# Designing a minibinder against a HEPN domain protein

The starting design is a 69-residue minibinder that lays two helices against a HEPN domain-containing protein from unclassified Roseateles. The target sequence may represent just one domain of that protein.

Target: MPVTDKQLKRSAEGLAGEARDEAGRRSAISRVYYAAYHRCLRWERSLPAMSPARTRGGVHRQLIARLQTPDVECDSVLAERSRRLGQLLEDQFRRRVDADYHLQASLSASELDDQLSAAREVFEKCAAPNT

Starting design: QNEESEEERREREYMEMMEILMILDYLLDIARELEEENGGGGSSELKEIIETLQKLSAFYFKAFEAEFN

The two are predicted to dock like this:
Amino acid sequence: MPVTDKQLKRSAEGLAGEARDEAGRRSAISRVYYAAYHRCLRWERSLPAMSPARTRGGVHRQLIARLQTPDVECDSVLAERSRRLGQLLEDQFRRRVDADYHLQASLSASELDDQLSAAREVFEKCAAPNT
Amino acid sequence: QNEESEEERREREYMEMMEILMILDYLLDIARELEEENGGGGSSELKEIIETLQKLSAFYFKAFEAEFN
Repeated sequence: MPVTDKQLKRSAEGLAGEARDEAGRRSAISRVYYAAYHRCLRWERSLPAMSPARTRGGVHRQLIARLQTPDVECDSVLAERSRRLGQLLEDQFRRRVDADYHLQASLSASELDDQLSAAREVFEKCAAPNT
Repeated sequence: QNEESEEERREREYMEMMEILMILDYLLDIARELEEENGGGGSSELKEIIETLQKLSAFYFKAFEAEFN
């Protein structure tokens, strides 16, 4: 039985609500990213065609690149939404990298709030009608 | 003493697979930044490392899709 993006979102929101220190905030930032990433993967499958974009990155960077360079079959509404989703996911990916791998840097108090705000917009835009 | 439910086990395995994919993305970011610092050409060894990491990322993503979709 697959893990759903709704389950990931709920888990991430719970972790964010329980965060009491920087370690908790870093964990929440990471979990929020996964929820947004999975939601974007599902949304991409609803598009009329997959973006032809390729990058020399891993699968996270490749999804971001595809979203930022929508296929010509996407109308202007879908194309603009795709580019916005790609930017939101890229910002969240950067915060995830900082939270997991840059332990010497201090995260600002707003990083978790910004991550949550970006993820909320991802879910809102993915749920909006494609017309 | 609670044992892990089937749902909890699948979520943990999903998160573990996602961590592998994230590590590969992070290593690829580092390798590409290193290549850029060398004037965009880099060494042939660095190019091979980037290609290998990309293939691993694609391989694990394909396994992820087969297991968790």

The binder's first helix makes most of the contacts. Its Met15 and Met18 lie against target Tyr34, its Met22 nestles among target His60, Phe93, Arg96, Val97 and Tyr101, and its Asp25 hydrogen bonds to the target backbone from Val59 to Arg61. From the second helix, binder Phe61 rests on target Leu41 and Val59.

All structures and binding effects here come from a computer model, not from measurement. Each trial makes replacements in the best binder so far, called the template.

1. What happens with Glu19 to Arg and Ser57 to Leu? Prediction: the variant ranks far lower, and the template stays. Binder Glu19 only grazes target Tyr34, while Ser57 hydrogen bonds to the backbone of target Val59. A leucine side chain cannot make that bond, but the variant has no reliable modelled placement, and either replacement could be responsible.

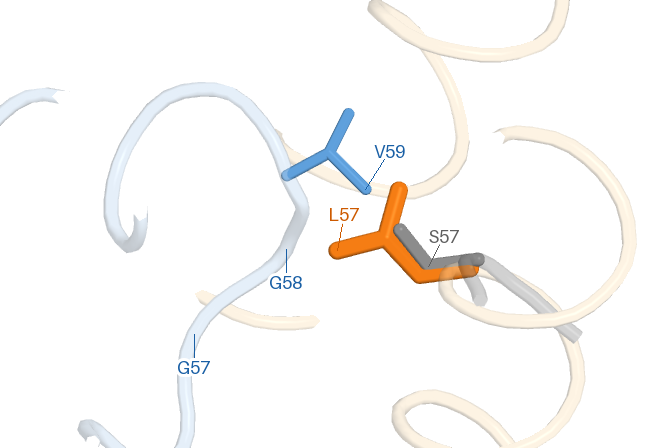
Ser57 to Leu, overlaid on the template's pose, with the old side chain gray, the new one orange and target Gly57, Gly58 and Val59 blue. Throughout, dashed lines are the polar contacts of just the one model drawn; the text counts only contacts that most of the models share.

2. How do Met22 to Gln and Asp25 to Glu fare? Prediction: computed binding drops sharply, and neither is kept. The new contacts are uncertain. Glutamine brings a polar amide to the largely aromatic pocket around binder Met22, and glutamate's extra carbon may push its carboxylate out of line with the target backbone that Asp25 holds.

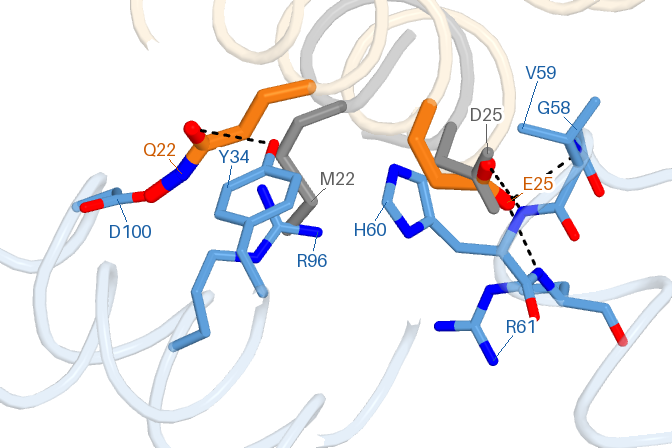
Met22 to Gln and Asp25 to Glu, near target Val59, His60, Arg61 and Arg96.

3. What does Ser57 to Asp do? Prediction: the design binds more weakly in the model, so serine stays. Aspartate keeps the hydrogen bond to the backbone of target Val59 and adds contact with target Gly58. However, binder Arg32 and Gln54 both lose their hold on target Gly57, suggesting that the larger, charged group disturbs the fit along this loop.

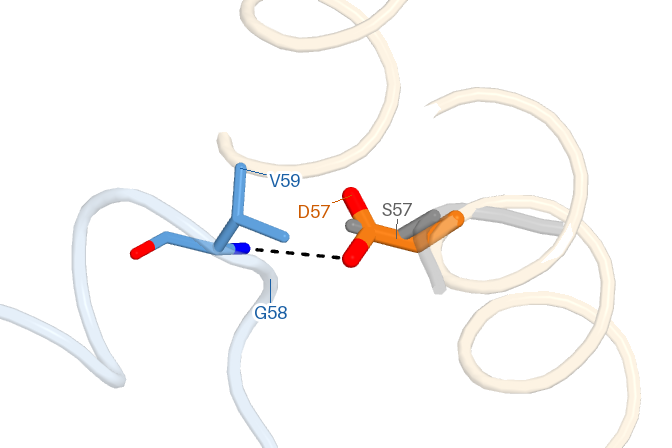
Ser57 to Asp beside target Gly58 and Val59.

4. What about Tyr14 to Pro with Phe61 to His? Prediction: this pair ranks far below the template and is dropped. Binder Tyr14 touches target Leu8 and hydrogen bonds to target His38, while Phe61 covers target Leu41 and Val59. The variant cannot be placed with confidence. Proline may disrupt the helix, and histidine may be too polar for that greasy patch.

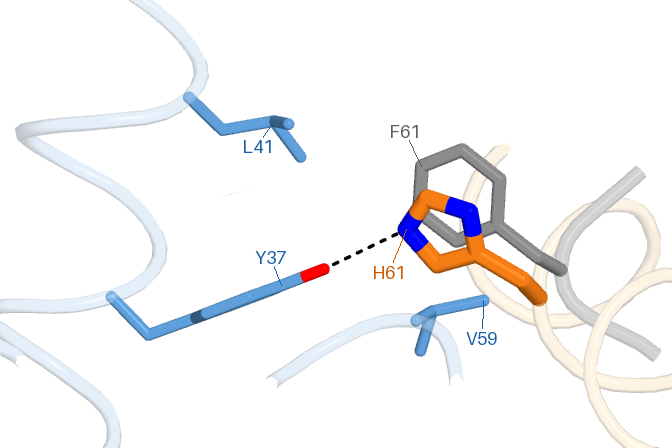
Phe61 to His with target Tyr37, Leu41 and Val59.

5. Where do Arg10 to Tyr and Tyr26 to Trp lead? Prediction: binding is expected to be much weaker, and the template stands. Binder Arg10 hydrogen bonds to the backbone of target Met1, and Tyr26 lies on target Val97 and Tyr101. The new rings may fit these sites poorly, though there is no dependable structure to show it.

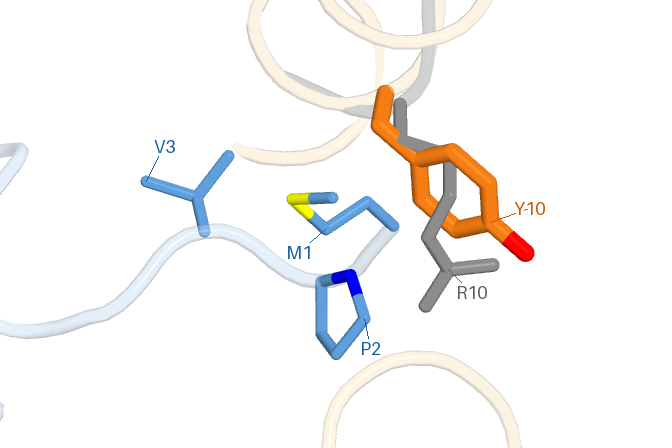
Arg10 to Tyr near target Met1, Pro2 and Val3.

6. What follows from Glu7 to Met and Gln54 to Asn? Prediction: computed binding falls steeply, and both are discarded. Binder Glu7 hardly reaches target Met1, whereas Gln54 hydrogen bonds to the backbone of target Thr55 and Gly57. Asparagine may be too short to do the same, but the variant's position is unresolved.

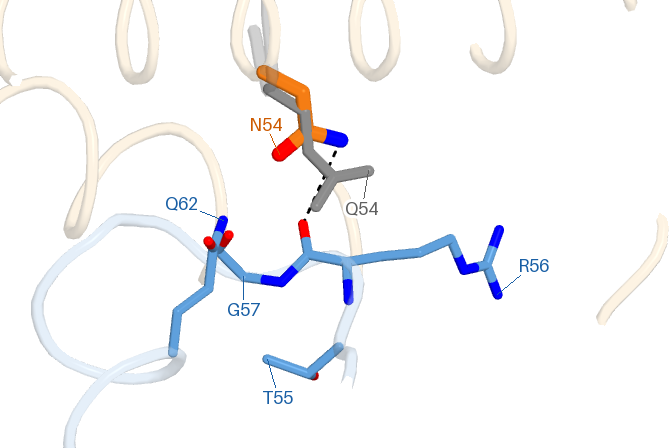
Gln54 to Asn beside target Thr55, Arg56 and Gly57.

7. How does Asn69 to Met fare? Prediction: it ranks higher and becomes the template. Asparagine, at the binder's very end, hydrogen bonds to target Arg45. Methionine instead lies against target Leu41 and Arg45. Covering the leucine and the carbon stem of the arginine is plausibly worth more than a hydrogen bond that competes with water.

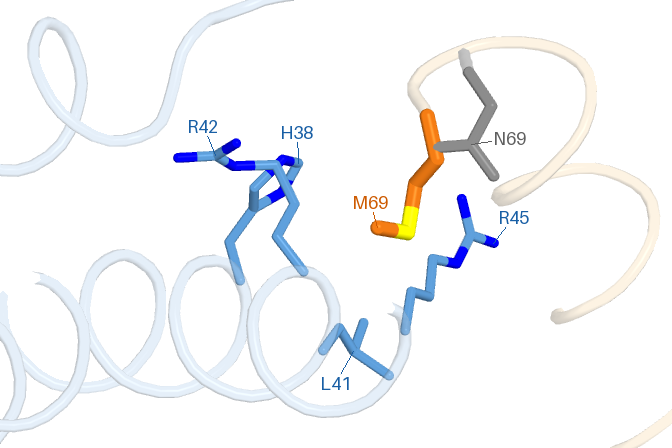
Asn69 to Met with target His38, Leu41, Arg42 and Arg45.

8. What happens with Met18 to Val and Leu28 to Gln? Prediction: modelled binding is far weaker, and neither is kept. Binder Met18 spans target Tyr34 and Tyr37, and Leu28 rests on target Gly57. No trustworthy pose emerges, but short, branched valine and polar glutamine could each give up nonpolar contact.

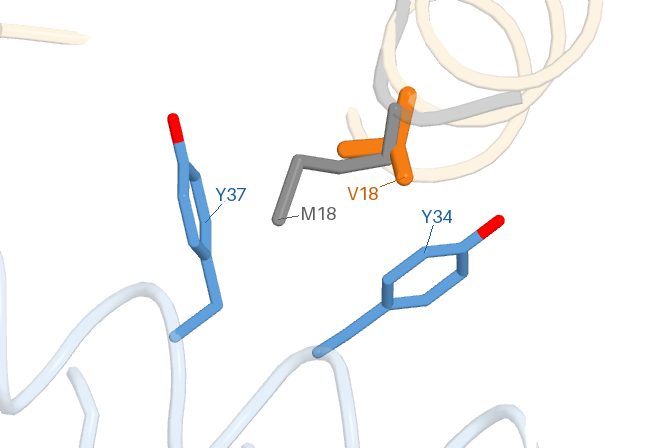
Met18 to Val, overlaid on the template's pose, by target Tyr34 and Tyr37.

9. What do Met15 to Phe and Glu19 to Arg do? Prediction: the variant ranks much lower and is set aside. Binder Phe15 retains methionine's contacts with target Arg31 and Tyr34 and adds target Leu8. Binder Glu19 brushes target Tyr34 and Arg96, while Arg19 brushes only the tyrosine. These contacts hardly explain so large a fall, though repulsion from target Arg96 might.

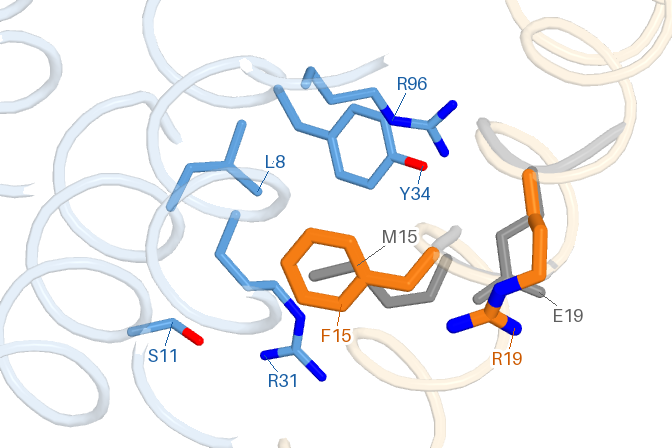
Met15 to Phe and Glu19 to Arg, with target Leu8, Arg31, Tyr34 and Arg96.

10. What is the effect of Tyr14 to Val? Prediction: computed binding goes down, so tyrosine stays. The tyrosine touches target Val3, Leu8 and His38 and hydrogen bonds to the histidine. Valine reaches only Val3, and binder Met69 also loses contact with target Arg45. The site seems to need a longer side chain to bridge it.

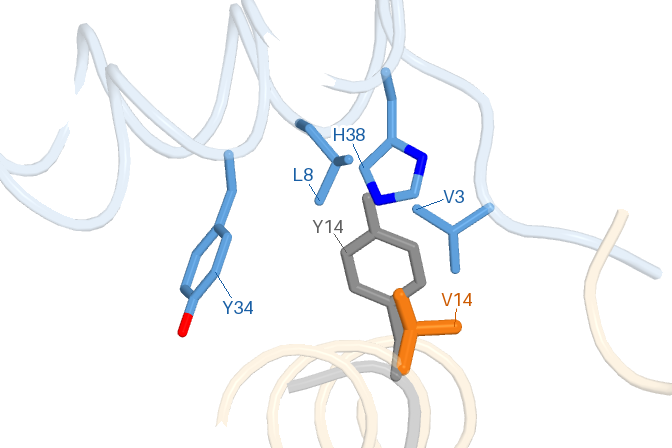
Tyr14 to Val among target Val3, Leu8, Tyr34 and His38.

11. What comes of Tyr26 to Phe? Prediction: the design is expected to bind much more weakly, and the template is unchanged. Tyrosine contacts target Val97 and Tyr101, while phenylalanine keeps only Tyr101. The missing hydroxyl is the sole chemical difference, yet it makes no apparent hydrogen bond to the target, so the size of the loss is not well explained.

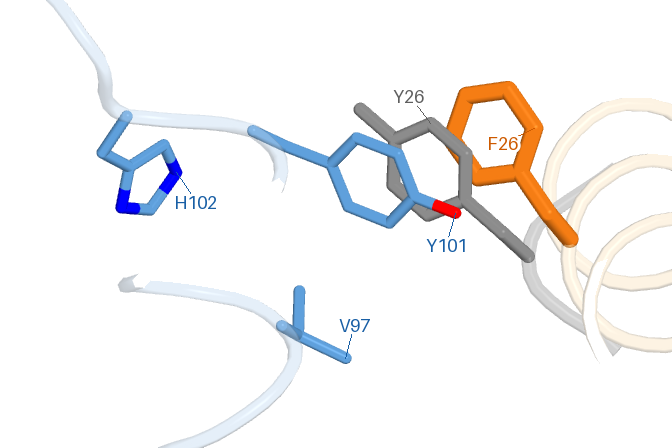
Tyr26 to Phe near target Val97, Tyr101 and His102.

12. How about Arg10 to Trp with Glu35 to Lys? Prediction: the pair ranks far lower and is dropped. In the template, Arg10 bonds to the backbone of target Met1, and Glu35 forms a salt bridge with target Arg56. Lysine would turn that attraction into repulsion, but without a credible pose its effect and tryptophan's are both conjecture.

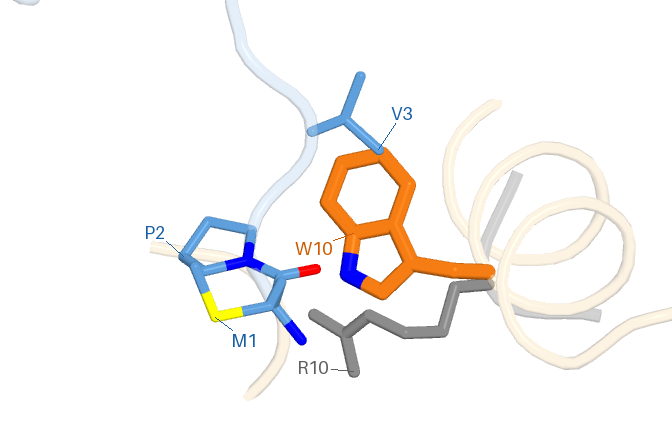
Arg10 to Trp, overlaid on the template's pose, near target Met1, Pro2 and Val3.

13. What does Leu21 to Trp do? Prediction: computed binding goes down a long way, and leucine stays. Leucine sits against target Val59, whereas the tryptophan variant finds no convincing position on the target. The likely reading is that the double ring is too bulky for this space.

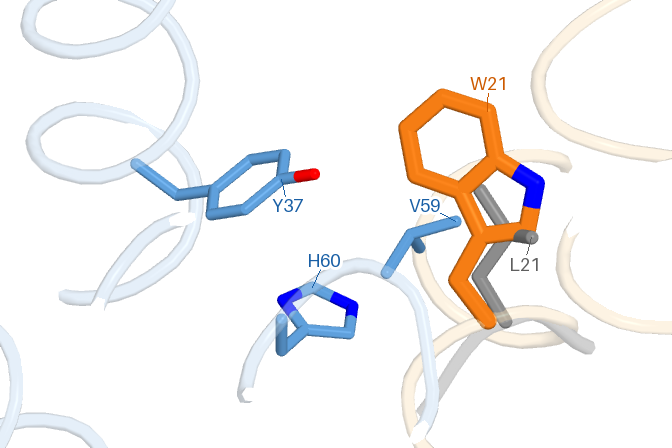
Leu21 to Trp with target Tyr37, Val59 and His60.

14. Where do Glu19 to Lys and Phe68 to Trp lead? Prediction: much weaker binding is expected, and both are discarded. Binder Glu19 skims target Tyr34 and Arg96, and Phe68 lightly touches target Pro2, Val3 and His38. The new contacts cannot be assigned. Positive charge near the target's arginine could be costly, as could the larger ring.

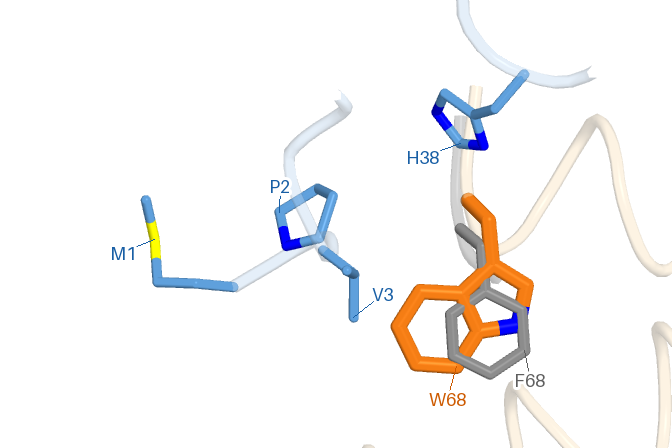
Phe68 to Trp, overlaid on the template's pose, near target Pro2, Val3 and His38.

15. What happens with Met15 to Phe and Glu19 to Asp? Prediction: computed binding goes up, and both join the template. Binder Phe15 again adds target Leu8 to its contacts. Where glutamate only brushes the surface, Asp19 hydrogen bonds to target Tyr34 and forms a salt bridge with target Arg96. The backbone of binder Met18 also gains a bond to that tyrosine. Trial 9 differs only at position 19, so aspartate is clearly favored over arginine there, while phenylalanine's own contribution is unknown.

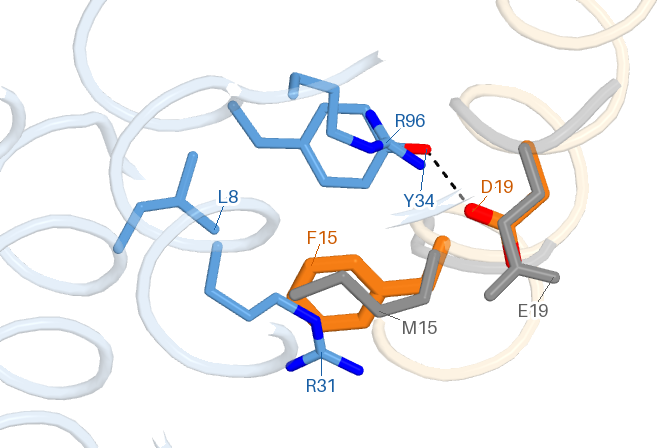
Met15 to Phe and Glu19 to Asp, with target Leu8, Arg31, Tyr34 and Arg96.

16. How do Met22 to Phe and Arg32 to Phe fare? Prediction: the variant is expected to bind more tightly and becomes the template. Binder Phe22 keeps all of methionine's pocket contacts and also reaches target Tyr33. Binder Phe32 still lies on target Arg56 and Gly57 but lacks arginine's hydrogen bond to target Thr55, and binder Gln54 no longer leans on Arg56. A fuller pocket may help, as may less positive charge beside the target's arginines, but the two effects are not separated.

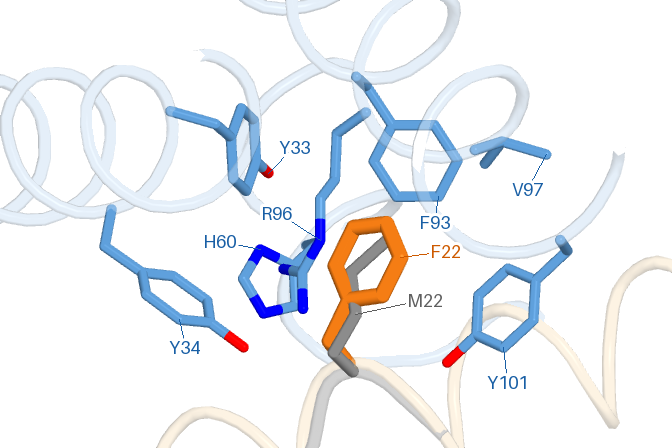
Met22 to Phe among target Tyr33, His60, Phe93, Arg96, Val97 and Tyr101.

17. What follows from Arg10 to Gln and Phe64 to Tyr? Prediction: the design ranks lower, and neither is kept. Both original residues make only glancing contact in this template. Binder Gln10 now rests on target Pro2, and Tyr64 meets target Leu41 and hydrogen bonds to target His38. Binder Met69, however, loses its contact with that histidine, which may offset the gains.

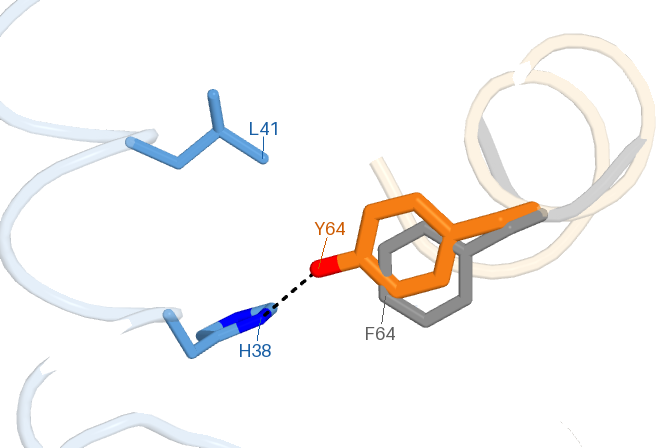
Phe64 to Tyr beside target His38 and Leu41.

18. What about Ile23 to Ala with Gln54 to Tyr? Prediction: computed binding goes down, and the template stands. Binder position 23 only grazes target Tyr101 either way. Binder Gln54 hydrogen bonds to the backbone of target Arg56, whereas tyrosine merely skims that loop, and binder Ser57 loses its bond to target Val59. A looser grip on this stretch of backbone is the likelier cause.

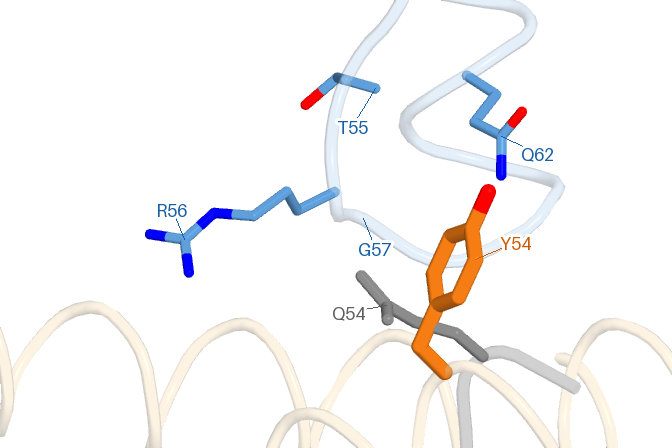
Gln54 to Tyr beside target Thr55, Arg56 and Gly57.

The best design overall comes from trial 16 and ranks far above the start. It carries Met15 to Phe, Glu19 to Asp, Met22 to Phe, Arg32 to Phe and Asn69 to Met, and its interface is modelled with confidence.

Final design: QNEESEEERREREYFEMMDILFILDYLLDIAFELEEENGGGGSSELKEIIETLQKLSAFYFKAFEAEFM

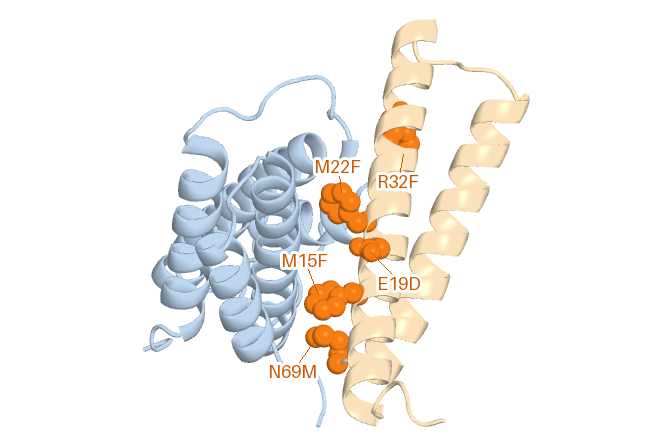
The final complex, with the target pale blue, the binder pale orange and the side chains that differ from the start as orange spheres.

For this target, the predictions favor a first helix with a hydrophobic, largely aromatic face. Binder Phe22 fills the pocket around target Phe93, Tyr14 and Phe15 cover target Leu8, and Tyr26 lies on target Val97 and Tyr101. Between them, binder Met18 and Leu21 supply slimmer nonpolar side chains. Farther along, binder Phe61 and Met69 cover target Leu41, with Met69 the only gain traced to a single replacement.

They also favor acids facing the target's arginines: binder Asp19, Asp29, Glu35 and Glu65 pair with target Arg96, Arg61, Arg56 and Arg45, respectively, though Asp29 and Glu65 are never varied. The target backbone from Arg56 to Arg61 appears to want hydrogen bonding partners of particular lengths, supplied by binder Asp25, Gln54 and Ser57.

Single replacements argue against valine at binder position 14, tryptophan at 21, phenylalanine at 26 and aspartate at 57. Every variant with a positive charge at binder position 19 also ranks far lower, and there the predictions favor a short acid that can engage both Tyr34 and Arg96 of the target.